# Shaping a minibinder around a tryptophan

A tryptophan on a strand is the most distinctive residue of this site, on an HPr-rel-A system PqqD family protein from Thioalkalivibrio. The binder is an 89-residue minibinder. Nothing here is measured: all structures and effects on binding are computed predictions.

Target sequence: MSVSEESLALIPLPAAHVRAWGESVVVYDQRCGETHVLQPPLIDIFQALQEGPMTPATLFEYLEQRYDATEGDLVDAMQAGLSQLRQHDLIRVSPESRDA

Starting binder: MGQFKNYSEKEKKELVKEMEELLKEFEKVEKKLLNPKYKNDEDERAKMRVLAALAKIVLEYEDELEELFSKKQFKKIKNFVKRAEKILN

Backbone model:
């Protein structure tokens, strides 16, 4: 089980560089010139983090309110989605969560 | 296949409305980028890249969406992508 209390935050993204339609979100990363297409379950995690930095616990609560899934399935989806966002270099650890 | 089959009628109407708003936004960004003063504006070009990528996603689902969008709407979206590619290149 994760013991991290660290908050996760999206990289800085101007609102105009993010657009959603249907179950897809397109993100333009000006740092490298790459355009990413994000789809479920990734889109819900991305949209949660658009509201501000969240600890994994807070993010889970956000997703729990939006999905009717078992806790185990939700944890698995959240961890997979966060791994993908990290692979795309779209999230980082908030500076305020350095005591892990 | 089938990403939209579980959408409610309300969700389907919202998809159409959002696509119409995307088309309006494209036209505003296009107008600005065709102006020599703004043709190299990084923010406007980023907006065009995002809108073009999203338009391509809509076209990938054309068969699934054919009962929600008219052929005229799909033609508009296809023309978007062509015009965006010319502007960005």
């Amino acid at each position: 089980m994760s013991v991290s209390e660290e908050s996760l935050a999206l990289i800085p993204l101007p609102a105009a560089h993010v657009r959603a339609w249907g179950e897809s979100v397109v993100v333009y990363d000006q740092r490298c010139g790459e355009t990413h297409v994000l789809q479920p379950p990734l889109i819900d995690i991305f949209q949660a983090l658009q509201e501000g930095p969240m600890t994994p616990a807070t993010l889970f609560e956000y997703l729990e309110q939006r999905y009717d899934a078992t806790e185990g399935d939700l944890v698995d989806a959240m961890q997979a989605g966060l791994s993908q966002l990290r692979q795309h270099d779209l999230i980082r650890v908030s500076p305020e969560s350095r005591d892990a | 296949m089938g990403q939209f089959k579980n959408y409610s009628e309300k969700e389907k109407k919202e998809l159409v409305k959002e696509m119409e708003e995307l088309l309006k936004e494209f036209e505003k960004v296009e107008k600005k980028l065709l102006n020599p003063k703004y043709k190299n504006d990084e923010d406007e070009r980023a907006k065009m890249r995002v809108l073009a990528a999203l338009a391509k996603i809509v076209l990938e689902y054309e068969d699934e969406l054919e009962e929600l969008f008219s052929k005229k709407q799909f033609k508009k979206i296809k023309n978007f992508v062509k015009r965006a590619e010319k502007i960005l290149n």

The tryptophan, target W21, starts out surrounded by binder F4, L15, M19, L54, V58, L65 and F69. The binder's second helix lies across target H17, R19, V26, Y28 and V37. Below, target residues are marked as such, and all others belong to the binder. Each candidate is compared with the working design, the best so far.

## 1. L15V/L54F/V58Y

L15 in the first helix and L54 and V58 in the second all touch target W21, and L54 also meets target R19 and V26. Does L15V/L54F/V58Y raise predicted binding?

It doesn't; it lowers it sharply, and no reliable bound arrangement emerges. The new aromatic rings may crowd the tryptophan, though no single replacement can be blamed.

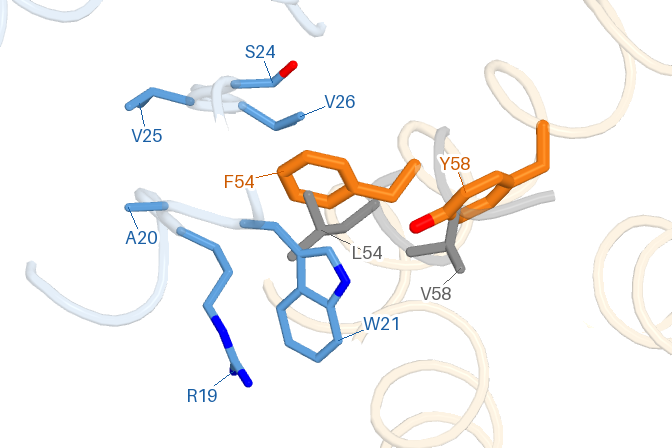
L54F and V58Y, with old side chains gray and new ones orange, beside target R19, W21 and V26 in blue. These views use one predicted model apiece and draw its polar contacts as dashes; the discussion ignores those that don't recur across predictions.

## 2. Q3L/L54H

Q3, in the opening loop, rests against target E23, while L54 covers target R19, W21 and V26. How does Q3L/L54H rate as a change to binding?

Very harmful, by prediction. The binder finds no convincing placement, perhaps because polar histidine suits this greasy patch less well than leucine.

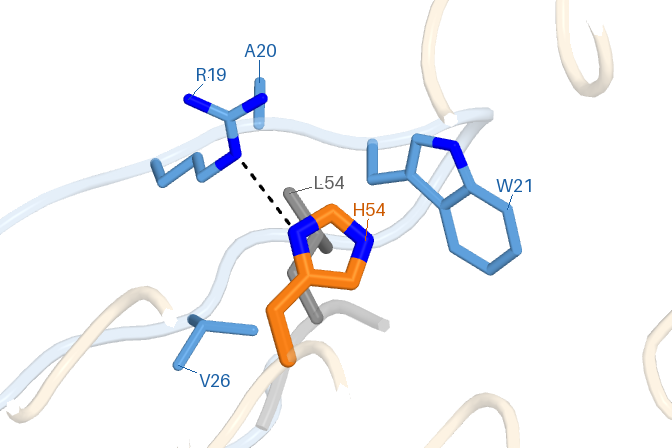
L54H with target R19, A20, W21 and V26.

## 3. E42D/R49H/I57F

Along the second helix, E42 grazes target Q30, R49 lies against target Y28, and I57 meets target S24 and V37. What does E42D/R49H/I57F do to binding?

It strengthens predicted binding, and this becomes the working design. D42 and H49 keep the old contacts, while F57 reaches target W21, V37 and Q39. Hydrogen bonds appear from Q3 to target Q39, and from Y7 and E18 to the target backbone at E23 and G22, respectively. The ring's reach and these bonds may both contribute.

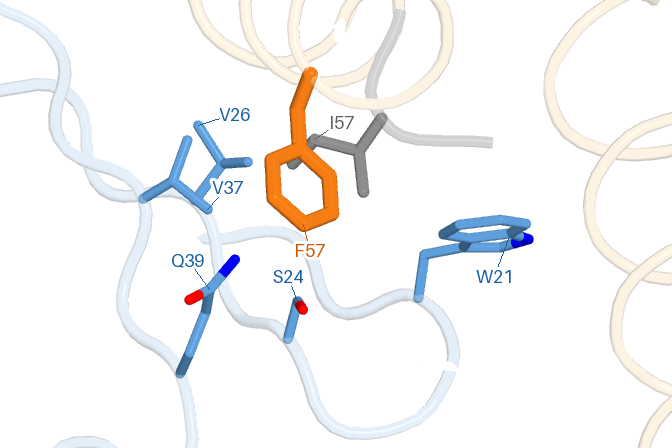
I57F with target W21, V37 and Q39.

## 4. V50E/Y61T

In the second helix, V50 sits among target H17, R19, V26 and Y28, whereas Y61 has no lasting contact. Is V50E/Y61T likely to make the binder stickier?

No, it is predicted to be far less sticky. E50 hydrogen-bonds to target H17 and forms a salt bridge with target R19, but leaves target V26, and the opening loop loses contacts. The new bonds probably fail to repay the cost of partly burying a charge.

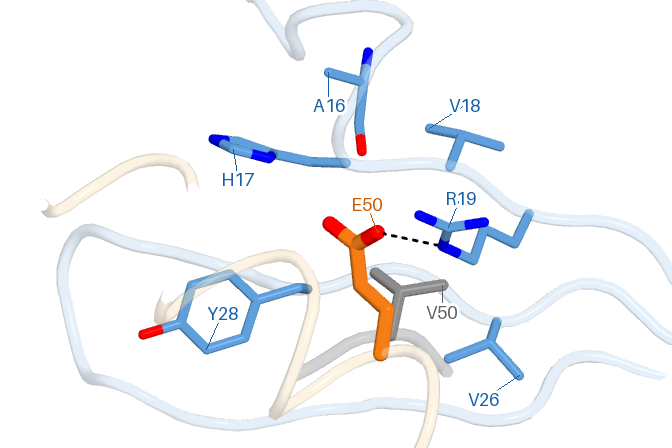
V50E with target H17, R19, V26 and Y28.

## 5. L15M/H49R/V50M

L15 touches target W21, H49 leans on target Y28, and V50 fills the space beside target V26. Where should L15M/H49R/V50M rank against the working design?

Far below it in predicted binding. No dependable complex emerges, so contacts cannot explain the loss. Methionine may be too long for position 50.

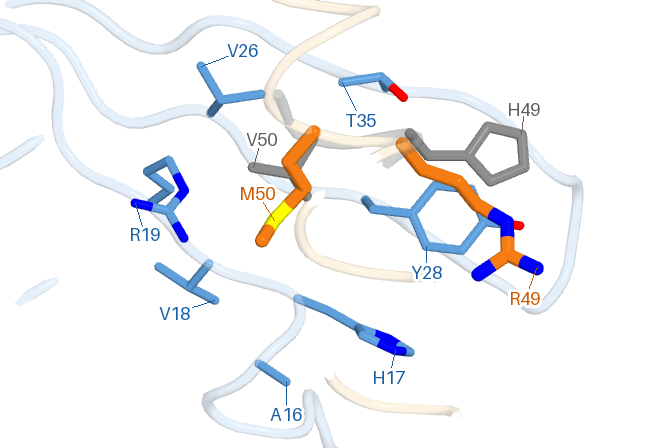
V50M and H49R with target H17, R19, V26 and Y28.

## 6. E18K/L22K/F57L

In the first helix, E18 bonds to the backbone of target G22, and L22 touches target R19 and W21. F57 spans target W21, V37 and Q39. Does E18K/L22K/F57L leave affinity intact?

No, predicted affinity drops. K18 loses the bond and merely brushes target W21, K22 keeps only target R19, and L57 keeps only target V37. Thinner cover for the tryptophan and positive charge beside the arginine are plausible causes.

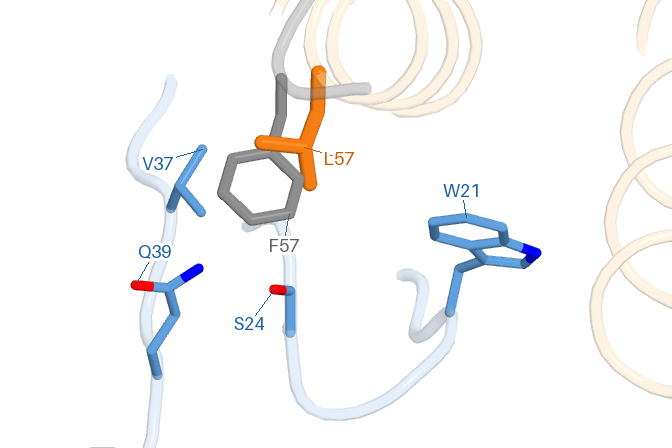
F57L with target W21, S24, V37 and Q39.

## 7. F4I/E25K

Loop residue F4 rests on target W21, and E25 in the first helix forms a salt bridge with target R19. Does F4I/E25K raise binding?

It doesn't; computed binding falls. I4 makes no lasting contact, and its neighbors Q3 and Y7 lose hydrogen bonds. K25 puts a positive charge near target R19, probably turning attraction into repulsion.

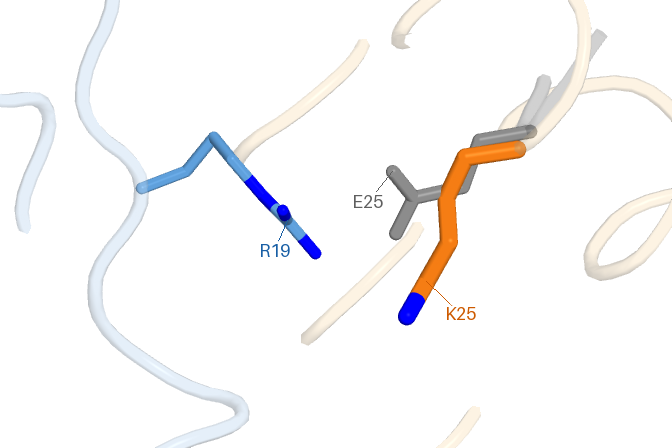
E25K with target R19.

## 8. Q3L/D43T

Q3 hydrogen-bonds to target Q39, and D43 in the second helix touches target A16. How does Q3L/D43T rate as a change to binding?

Beneficial, by prediction, and both replacements enter the working design. L3 now lies against target Q39, while T43 only skims target A16. Nonpolar packing may serve better than an exposed hydrogen bond that competes with water, although the two replacements are not tested separately.

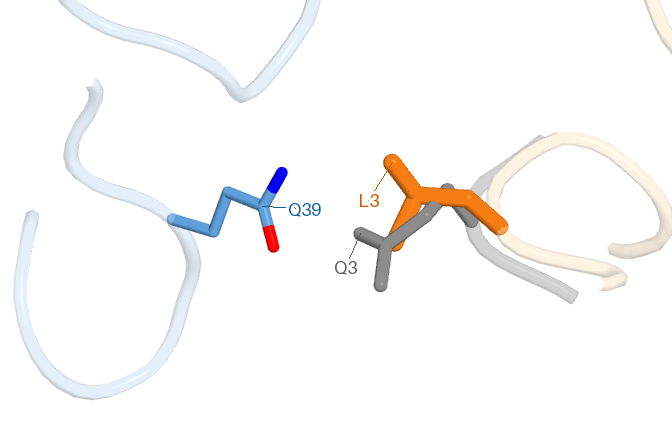
Q3L with target Q39.

## 9. L22I/L54H/V58A

L22, L54 and V58 all border target W21, with L22 also on target R19 and L54 on target V26. What does L22I/L54H/V58A do to binding?

It weakens modelled binding. I22 and A58 keep their partners, and H54 adds contacts, including a hydrogen bond to the backbone of target R19. However, the E25 salt bridge breaks and V50 leaves target Y28. These losses and a less hydrophobic setting for the tryptophan may outweigh the gains.

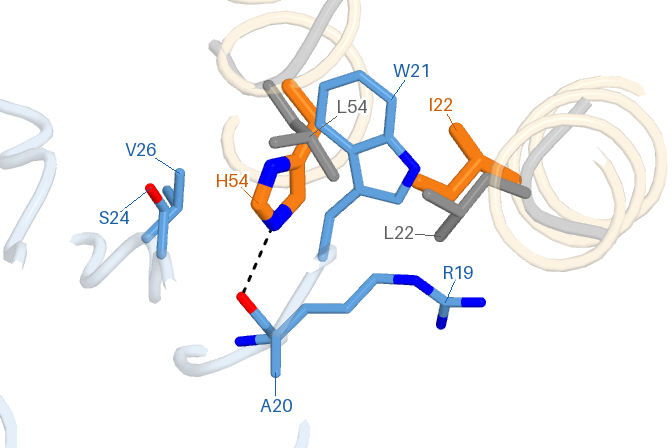
L54H and L22I with target R19, A20, W21 and V26.

## 10. K47T/L54H

K47 in the second helix touches target A16, and L54 touches target W21 and V26. Is K47T/L54H likely to make the binder stickier?

No, it is expected to be much less sticky. T47 hardly reaches target A16. H54 sits against target R19, W21 and V26 with no hydrogen bond to them, and E18 loses its own bond. Every candidate so far with H54 has lost ground, suggesting that this spot disfavors a polar ring.

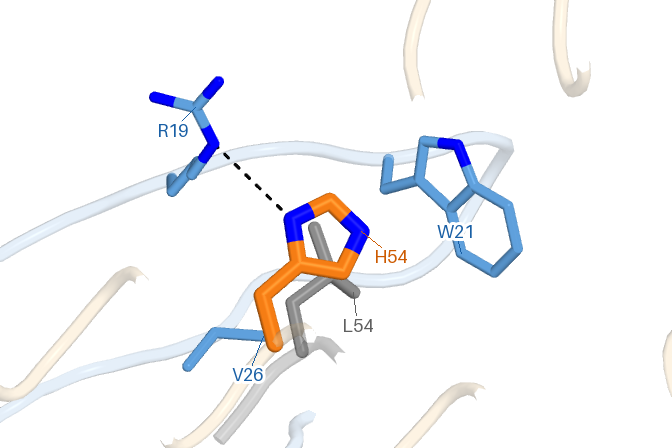
L54H with target R19, W21 and V26.

## 11. F4Y/E18L/M19V

F4 and the first helix's M19 flank target W21, while E18 bonds to the backbone of target G22. Where should F4Y/E18L/M19V rank against the working design?

Below it in predicted binding. L18 and V19 both touch target W21, and L18 gains a backbone hydrogen bond to it as L15 loses one. Y4 disengages, and L3 and Y7 lose contacts, so a loosened opening loop may be responsible.

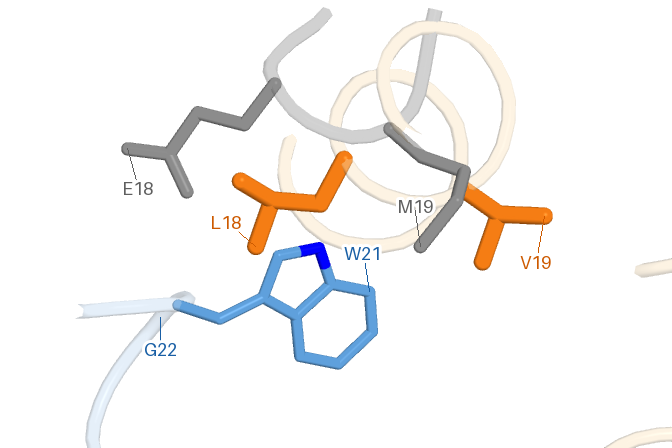
E18L and M19V with target W21 and G22.

## 12. V50H/F57T/F69I

V50 nestles among target H17, R19, V26 and Y28. F57 now meets target S24, V37 and Q39, and loop residue F69 touches target W21. Does V50H/F57T/F69I leave affinity intact?

No, predicted affinity drops steeply, leaving no trustworthy bound structure. Histidine may crowd position 50, while the other replacements remove hydrophobic bulk.

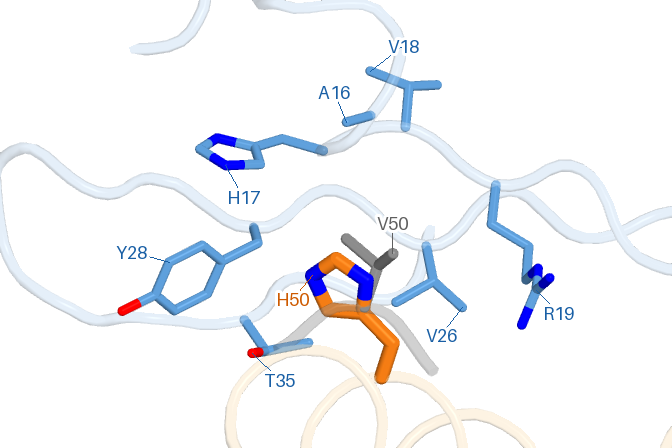
V50H with target H17, R19, V26 and Y28.

## 13. L22I/F57I

L22 touches target R19 and W21, and F57 lies over target S24, V37 and Q39. Does L22I/F57I raise predicted binding?

It does, and this becomes the working design. I22 and the restored I57 both touch target W21, and I57 keeps target V37. A53 gains target V26 and L54 gains target R19, although E18's hydrogen bond and some packing elsewhere are lost. The helices may seat better this way. Evidently the ring at 57 is dispensable, so it may not explain the gain in candidate 3.

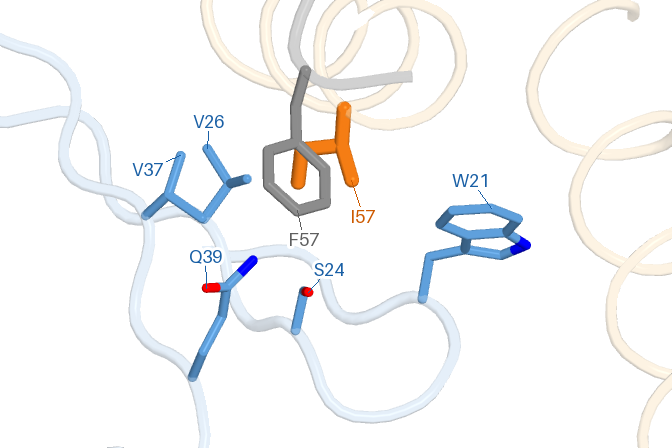
F57I with target W21, V26, V37 and Q39.

## 14. F4M/E25D

F4 contacts target W21, and E25 pairs with target R19. How does F4M/E25D rate as a change to binding?

Harmful, by prediction. D25 keeps the salt bridge and H49 gains a hydrogen bond to target Y28, but M4 has no stable contact and L3 leaves target Q39. Losing the phenylalanine seems the likelier cause.

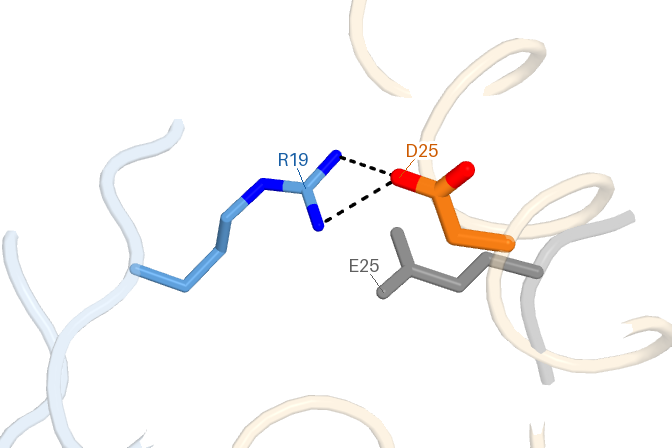
E25D with target R19.

## 15. F4I/Y61W

F4 lies on target W21, while Y61 just brushes target Q39. What does F4I/Y61W do to binding?

It weakens predicted binding. Neither new side chain holds on to the target, L3 leaves target Q39, and Y7 loses its bond to target E23. Again, F4 appears to anchor the loop.

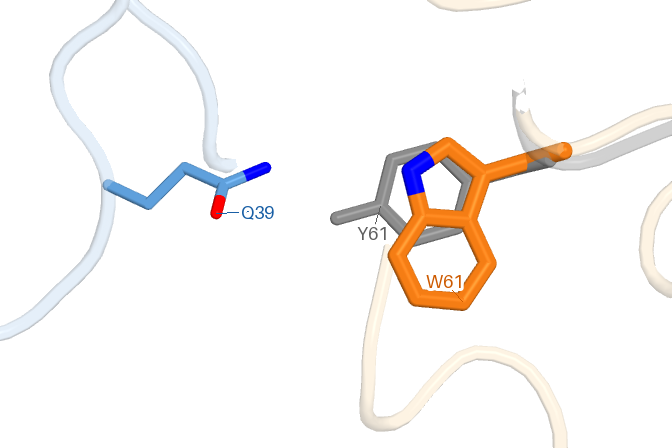
Y61W with target Q39.

## 16. L15E/A46P/V50L

L15 touches target W21. In the second helix, A46 meets target H17 and Y28, and V50 meets target H17, R19 and V26. Is L15E/A46P/V50L likely to make the binder stickier?

No, it is predicted to be less sticky. E15 keeps the backbone hydrogen bond to target W21 but shifts its packing to target G22, and the opening loop rearranges. P46 keeps its partners, while L50 trades target R19 for target V27 and Y28. A charge near the tryptophan, proline in a helix and extra bulk at 50 could each cost something.

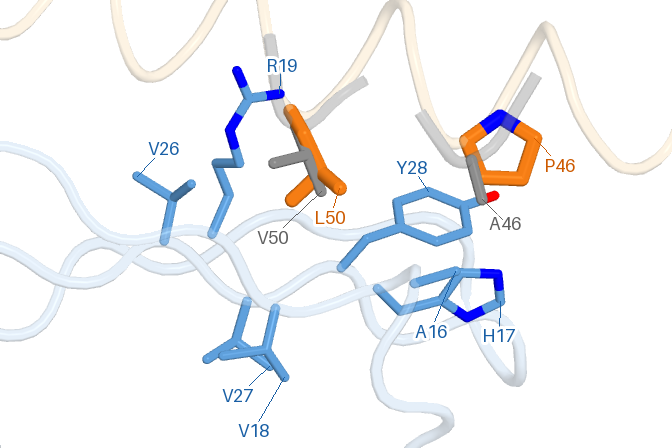
V50L and A46P with target H17, V26, V27 and Y28.

## 17. G2I/V58L

G2 in the opening loop makes no lasting contact, and V58 touches target W21. Where should G2I/V58L rank against the working design?

Far below it in predicted binding. I2 grazes target E23 and Q39, L58 still touches target W21, and L3 leaves target Q39. These small shifts do not explain so large a loss.

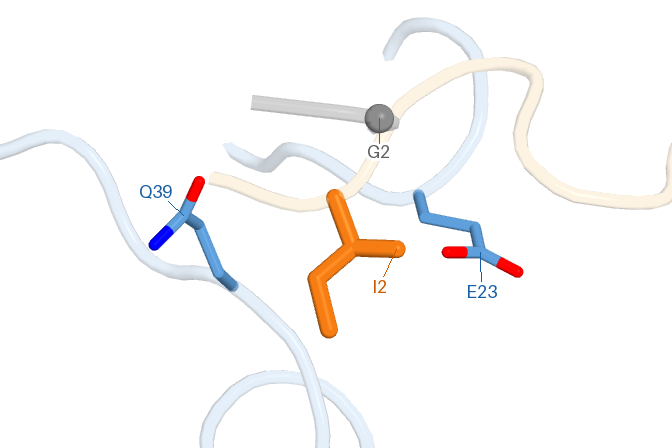
G2I with target E23 and Q39, the old binder overlaid on the new pose.

## What this target wants

The best design is candidate 13, which carries Q3L/L22I/E42D/D43T/R49H relative to the start. It is predicted to bind far better than the starting binder, with a confidently modelled interface.

Final binder: MGLFKNYSEKEKKELVKEMEEILKEFEKVEKKLLNPKYKNDDTERAKMHVLAALAKIVLEYEDELEELFSKKQFKKIKNFVKRAEKILN

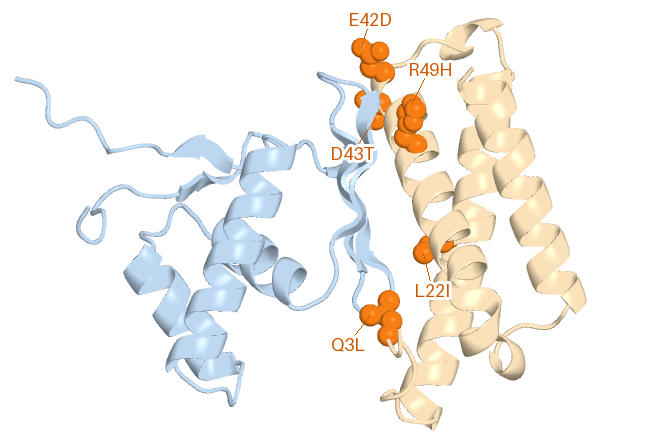
The final complex, with the target pale blue, the binder pale orange and side chains that differ from the start as orange spheres.

Because every candidate combines replacements, preferences at single positions remain inferences. The predictions favor a hydrophobic enclosure for target W21, built from F4, L15, M19, I22, I57, V58 and F69. Phenylalanine suits position 4, where isoleucine, tyrosine and methionine all lose contact. Over target R19 and V26, they favor compact valine at 50 and leucine at 54, with A46 and H49 alongside on target Y28.

At the rim, the favored design has an acid at 25 facing target R19, leucine at 3 against target Q39 and P40, and hydrogen bonds from Y7 to the backbone of target E23 and from D42 to target Q30.

The predictions argue against larger or polar side chains at 50 and 54, changing the size of V58, and lysine near target R19. They favor preserving the snug nonpolar center over adding hydrogen bonds or salt bridges within it.